# Fitting a Minibinder to a Hydrophobic Patch with a Charged Rim

A site that mixes oily and charged groups poses a chemical problem: a binder must cover the hydrophobic side chains without stranding nearby charges or backbone groups away from water. The target here, an ATPase/histidine kinase/DNA gyrase B/HSP90 domain protein from Candidatus Giovannonibacteria, presented such a surface to a three-helix minibinder of 63 residues. All structures and outcomes below were computed, and none was measured.

Target sequence: MKKILIIDDDRDFSRLLIGLLSKKYKIFAAYDGEEGLLKTNEIKPDLIILDLKMPKMNGIEFLKKIQTGNQTGELPIPILIVSNLDDTEKISEGIALGVRGYIIKSEENFLTIEQDIDRILL

Starting binder: MSERARRILERAERLFERGNPTIKEVVELLKAIDEVAEDEEEFEEFYEIFVEEMQAARAAAAQ

The target's Phe13, Leu16, Leu20, Phe110 and Leu111 formed the patch, bordered by Asp10, Asp12, Arg15, Glu114 and a loop from Lys105 to Asn109. Each mutant was compared with the parent sequence, meaning the best design up to that point.

## 1. L30F/K31A/Y47F

In binder helix 2, Leu30 lay against target Asp12 and Leu16, and Lys31 formed salt bridges with target Asp10 and Asp12. Tyr47, in binder helix 3, hydrogen-bonded to the backbone of target Arg15. The mutant was predicted to bind about as well as the parent sequence and was not kept.

Both new rings touched target Arg15, while the salt bridges and hydrogen bond disappeared. Those polar contacts may have been dispensable, or offset by packing.

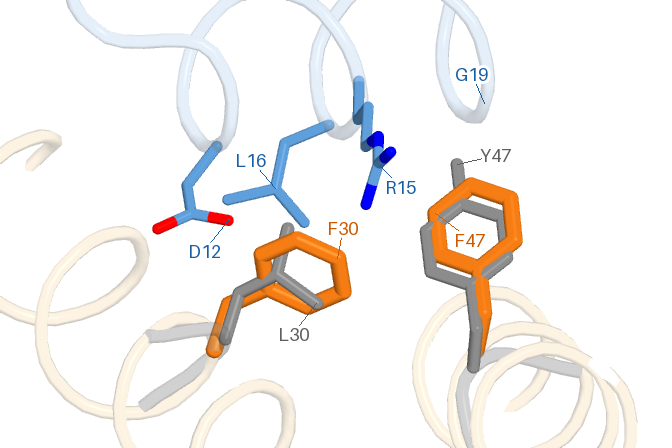
L30F/Y47F near target Asp12, Arg15, Leu16 and Gly19, with old side chains gray, new ones orange and target residues blue. Only one of the repeated predictions is pictured each time, with dashes for its possible hydrogen bonds; some don't hold up in repeat predictions, and the text doesn't count them.

## 2. T22H/V27Y/Y47E

Binder Thr22, in the loop before helix 2, touched target Ser106 and Glu107; Val27 met target Phe13, and Tyr47 the backbone of target Arg15. With these replacements, predicted binding appeared greatly diminished.

The binder could no longer be placed reliably, so contacts could not explain the loss.

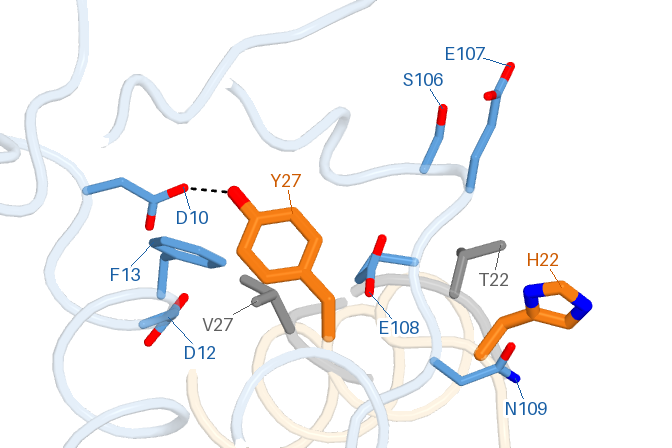
T22H/V27Y near target Phe13, Ser106 and Glu107.

## 3. L30E

Binder Leu30 rested on target Asp12 and Leu16. With L30E in place, the binder was predicted to underperform the parent sequence.

Glutamate brought a negative charge beside target Asp12, and neighboring salt bridges to target Asp12 and Arg15 vanished. Repulsion was a likely cause, since uncharged phenylalanine had been tolerated in mutant 1.

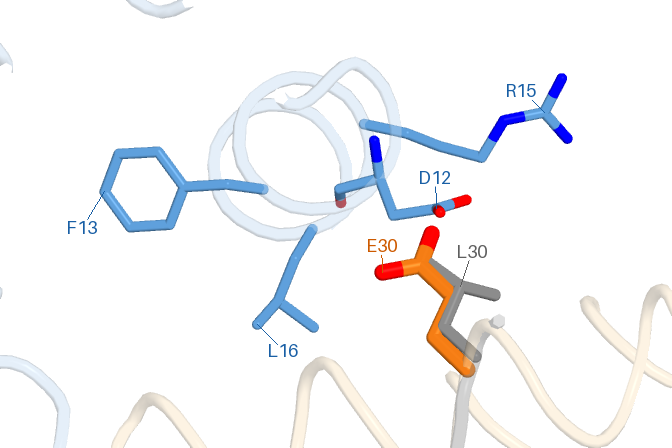
L30E near target Asp12, Arg15 and Leu16.

## 4. F16L/D34N/F43W

Phe16, in binder helix 1, touched target Phe110. Binder Asp34 paired with target Arg15 close to target Asp12, and binder Phe43 leaned on the same arginine. The mutant was expected to bind much as the parent sequence did and was set aside.

Leucine made no lasting target contact, asparagine traded the salt bridge for a hydrogen bond to target Asp12, and tryptophan stayed against the arginine. Gains and losses may have canceled.

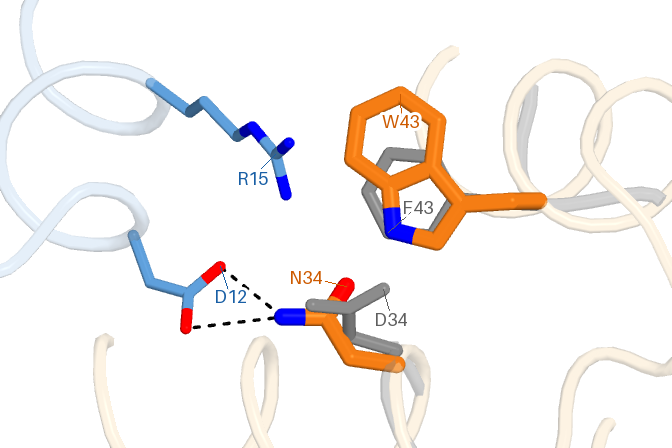
D34N/F43W beside target Asp12 and Arg15.

## 5. D34E

Asp34, in binder helix 2, faced both attraction to target Arg15 and repulsion from target Asp12. In the presence of D34E, modelled binding appeared enhanced, and this mutant became the parent sequence.

Glutamate kept both relationships, while binder Val27 gained contact with target Leu16, and binder Leu30 with target Arg15. The longer side chain may have let the helix settle more comfortably.

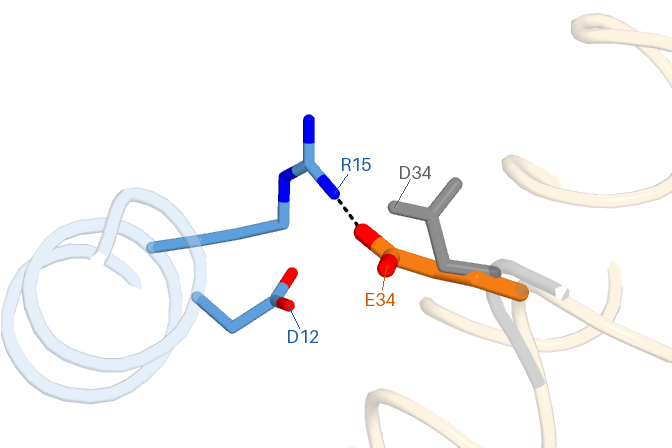
D34E beside target Asp12 and Arg15.

## 6. A57V

Ala57, in binder helix 3, now touched target Leu111. With A57V in place, the binder underperformed the parent sequence in the prediction.

Valine found no stable target contact, and packing around target Leu16 rearranged. Its branched side chain probably suited this helical position less well.

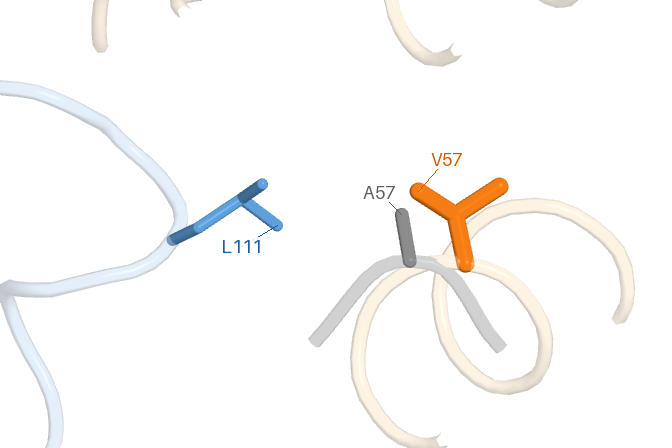
A57V near target Leu111.

## 7. F43Y

Phe43, in binder helix 3, lay against target Arg15. The F43Y mutant was predicted to bind about as avidly as the parent sequence, which was retained.

Tyrosine preserved the contact, and binder Glu44 replaced Glu34 as the arginine's salt-bridge partner. The added hydroxyl seemed to matter little.

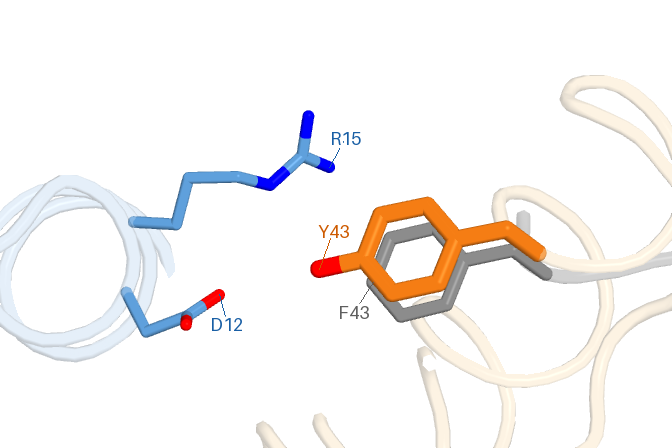
F43Y beside target Asp12 and Arg15.

## 8. F16L/N20T/I23L

Binder Phe16 and Asn20 grazed target Leu111 and Asn109, respectively. Ile23, opening binder helix 2, nestled among target Phe13, Lys105, Glu108 and Phe110. With these replacements, computed binding appeared diminished.

Binder Leu23 kept the backbone hydrogen bonds to target Lys105 and Glu108 but exchanged target Phe13 for Ile113. Binder Leu16 reached target Phe110, Thr20 stayed peripheral, and binder Gly19 lost a hydrogen bond to target Asn109. No single replacement could be blamed.

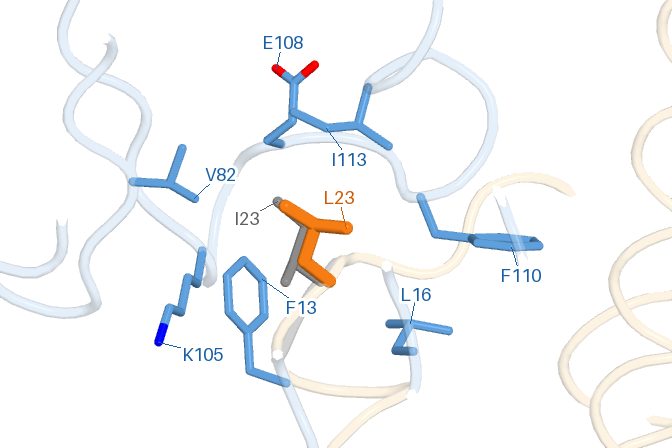
I23L among target Phe13, Lys105, Glu108, Phe110 and Ile113.

## 9. K24S

Binder Lys24 touched target Lys105 and Ser106, sharing a backbone hydrogen bond with the former. With K24S in place, the binder was expected to match the parent sequence, and the replacement was dropped.

Serine added hydrogen bonds to target Asn84 and the backbone of Lys105 and Ser106. These perhaps only repaid the cost of displacing water.

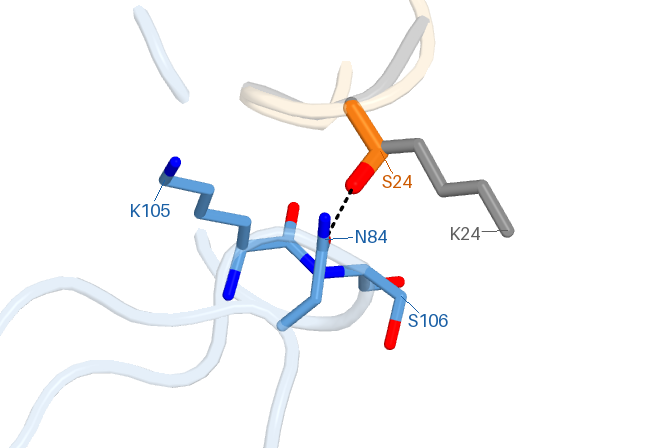
K24S near target Asn84, Lys105 and Ser106.

## 10. P21A

Pro21, in the binder loop, touched target Leu111 and made a backbone hydrogen bond with target Phe110. In the presence of P21A, predicted binding appeared greatly enhanced, giving a new parent sequence.

Alanine kept the bond and settled against target Phe110, as did binder Phe16, while binder Ile23 reached target Ile113. Removing the rigid proline ring plausibly allowed a closer fit.

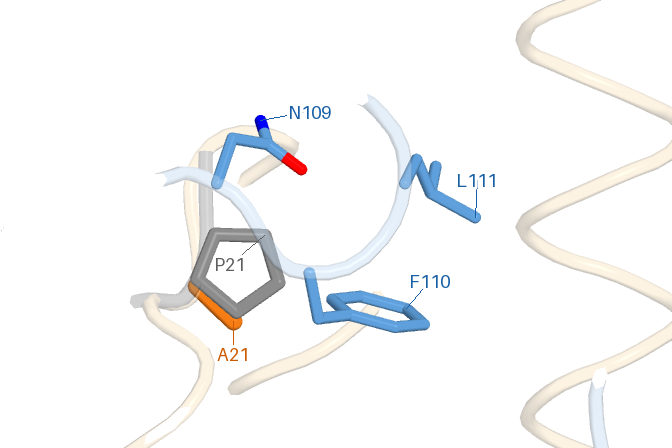
P21A beside target Asn109, Phe110 and Leu111.

## 11. N20D

Binder Asn20 only brushed target Asn109. The N20D mutant was predicted to bind much like the parent sequence and was not adopted.

Aspartate remained equally marginal, its charge presumably left in water.

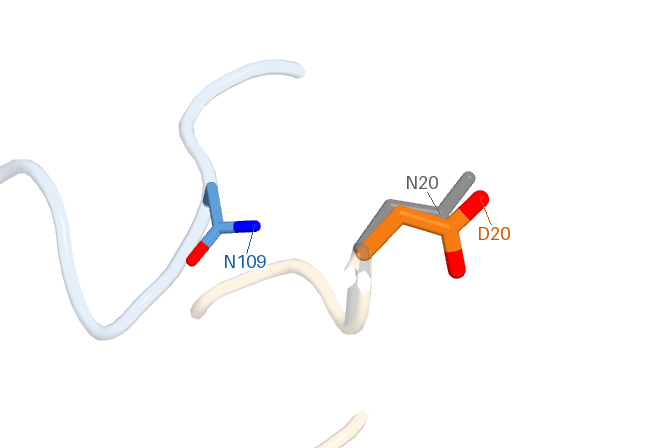
N20D near target Asn109.

## 12. R58P

Arg58, in binder helix 3, paired with target Glu114 and touched target Leu111, though it lay near the target's positive Lys24. With R58P, modelled binding appeared sharply diminished.

Proline lost the salt bridge and most of the packing. Lacking a backbone amide hydrogen, it probably also disrupted the helix.

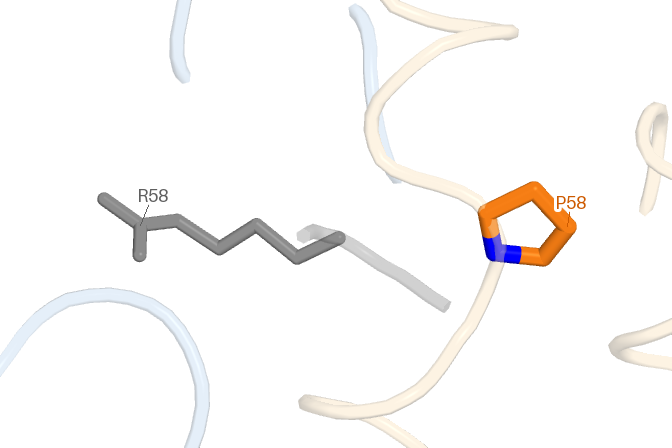
R58P, with the old binder laid onto the new pose and no target residue close enough to draw.

## 13. A57G

Binder Ala57 by now made only glancing contact with target Leu111. With A57G in place, the binder was predicted to fall far short of the parent sequence.

Glycine held no target contact, and binder Gln55 lost its hydrogen bond to the backbone of target Leu20. Both glycine and valine favor helices less than alanine, suggesting a structural role for this position.

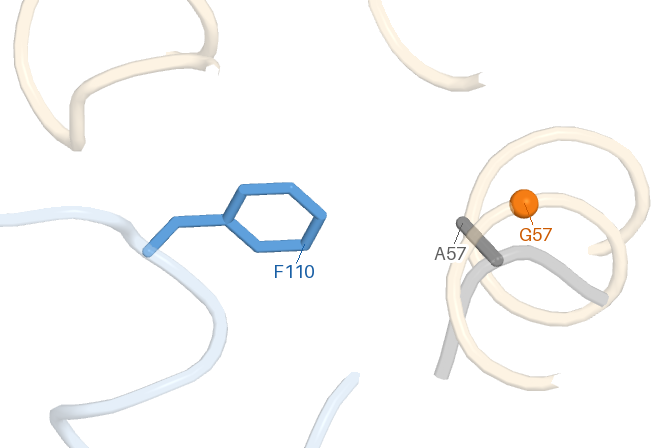
A57G near target Phe110.

## 14. F43L

Binder Phe43 still rested on target Arg15. The F43L mutant was expected to bind less avidly than the parent sequence.

Leucine lost that contact. Because tyrosine and tryptophan had both preserved it, the arginine likely preferred an aromatic face, as in a cation–π interaction.

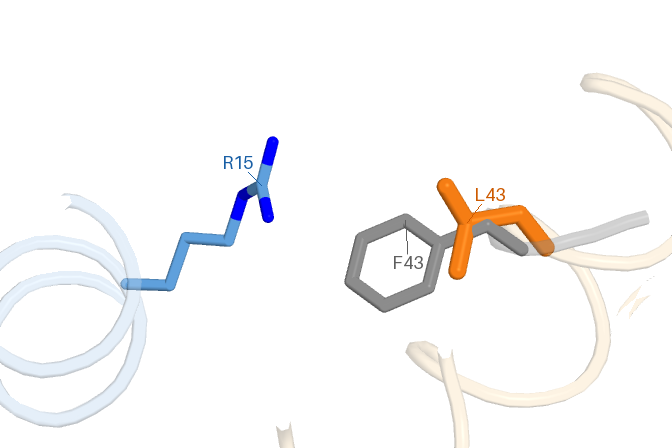
F43L beside target Arg15.

## 15. F16H

Binder Phe16 lay against target Phe110. In the presence of F16H, computed binding appeared severely diminished.

Histidine lost the contact, and binder Leu30 parted from target Arg15 and Leu16. Leucine had also lost the Phe110 contact in mutant 4 without a net penalty, so histidine's polarity may have additionally disturbed the binder's own packing.

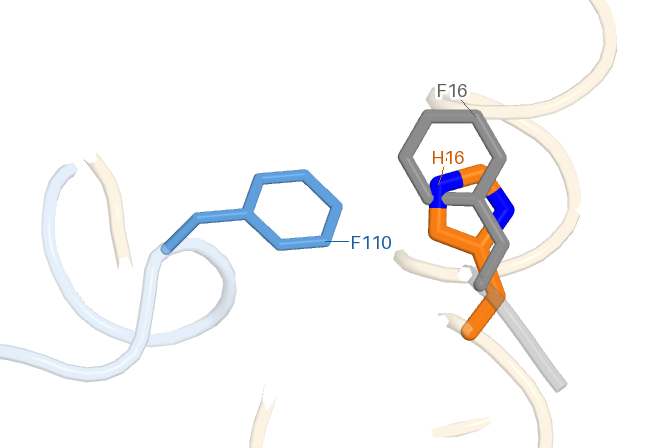
F16H near target Phe110.

## 16. R11L/I23L/V26A

Arg11, in binder helix 1, had no regular target partner. Binder Ile23 sat between the target's loop and hydrophobic patch, and binder Val26 touched target Leu16 and Phe110. With these replacements, the binder was predicted to outperform the parent sequence and took its place.

Binder Leu23 kept its backbone bonds, left target Phe13 and gained target Leu16 and Asn109. Binder Ala26 touched only target Leu16, and binder Leu11 stayed off the interface. Since I23L had accompanied a loss in mutant 8, the smaller alanine may have made room for leucine, although no replacement was isolated.

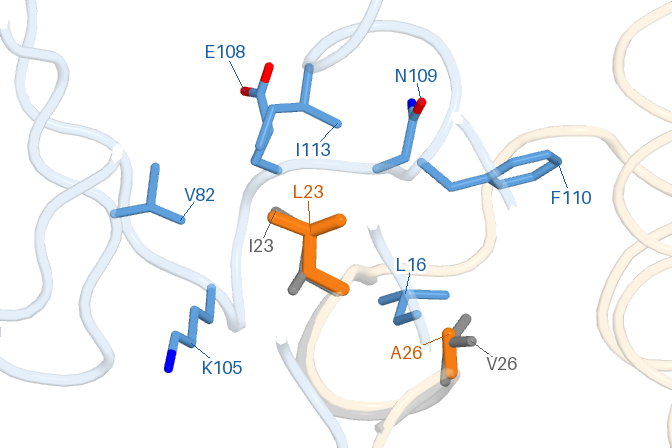
I23L/V26A among target Leu16, Asn109, Phe110 and Ile113.

## 17. A21F

Binder Ala21 both touched target Phe110 and bonded to its backbone. The A21F mutant was predicted to bind far less avidly than the parent sequence.

Phenylalanine kept both interactions, but binder Leu30 lost target Arg15 and Leu16. Bulk in the loop may have tilted helix 2 away.

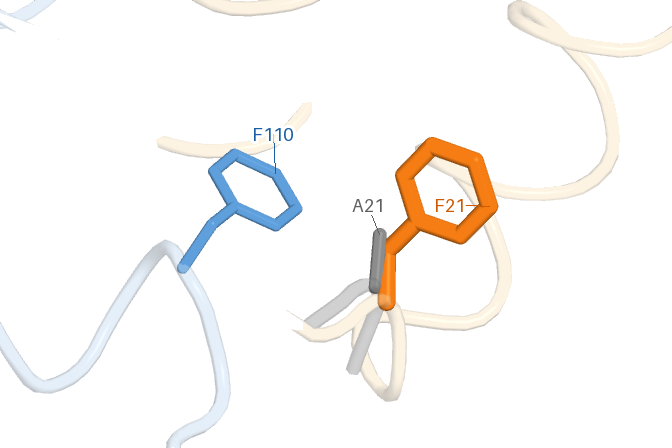
A21F beside target Phe110.

## 18. A21N/T22S/L23Y

Binder Ala21 met target Phe110, Thr22 met target Ser106, and Leu23 bonded to the backbone of target Lys105 and Glu108. With these replacements, modelled binding appeared greatly diminished.

Asparagine kept its backbone bond, while serine made only faint contacts. Tyrosine reached target Phe13 and Ile103, but both it and binder Lys24 lost their backbone bonds to target Lys105. Crowding was plausible, though individual effects could not be separated.

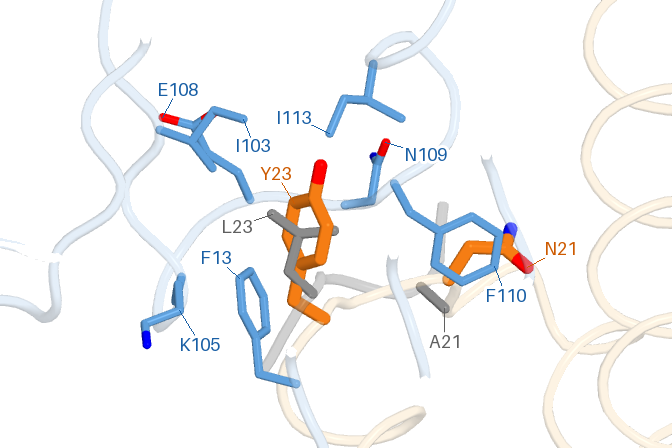
A21N/L23Y among target Phe13, Ile103, Lys105 and Phe110.

## What this target wants

The best design was mutant 16, carrying R11L/P21A/I23L/V26A/D34E. It was predicted to bind far better than the starting binder, with a confidently modelled interface.

Final binder: MSERARRILELAERLFERGNATLKEAVELLKAIEEVAEDEEEFEEFYEIFVEEMQAARAAAAQ

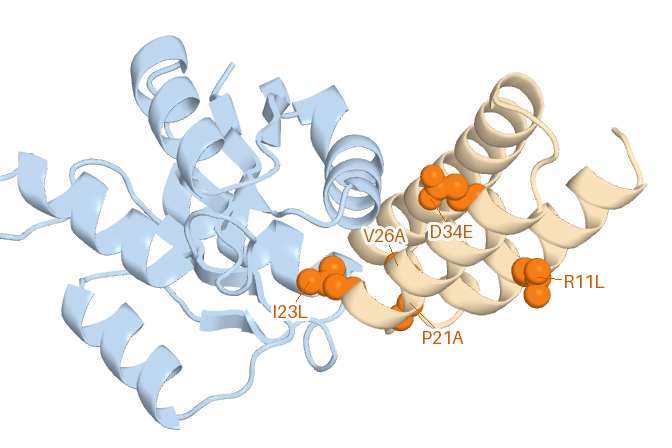
The final complex, with the target pale blue, the binder pale orange and side chains that differ from the start as orange spheres.

The predictions favored backbone hydrogen bonds from binder positions 21, 23 and 24 to target Phe110, Glu108 and Lys105. Around these, they favored a binder with alanine at 21, a hydrophobic residue at 16 and an aliphatic one at 23, where leucine did best alongside Ala26 and Leu11.

Facing target Asp12 and Arg15, the preferred binder had a nonpolar residue at 30, glutamate at 34 and an aromatic ring at 43. Its third helix kept Ala57, along with Arg58 opposite target Glu114. The predictions argued against bulk at 21, histidine at 16, negative charge at 30 and poor helix formers at 57 or 58, and they gave no reward for extra hydrogen bonds at 24.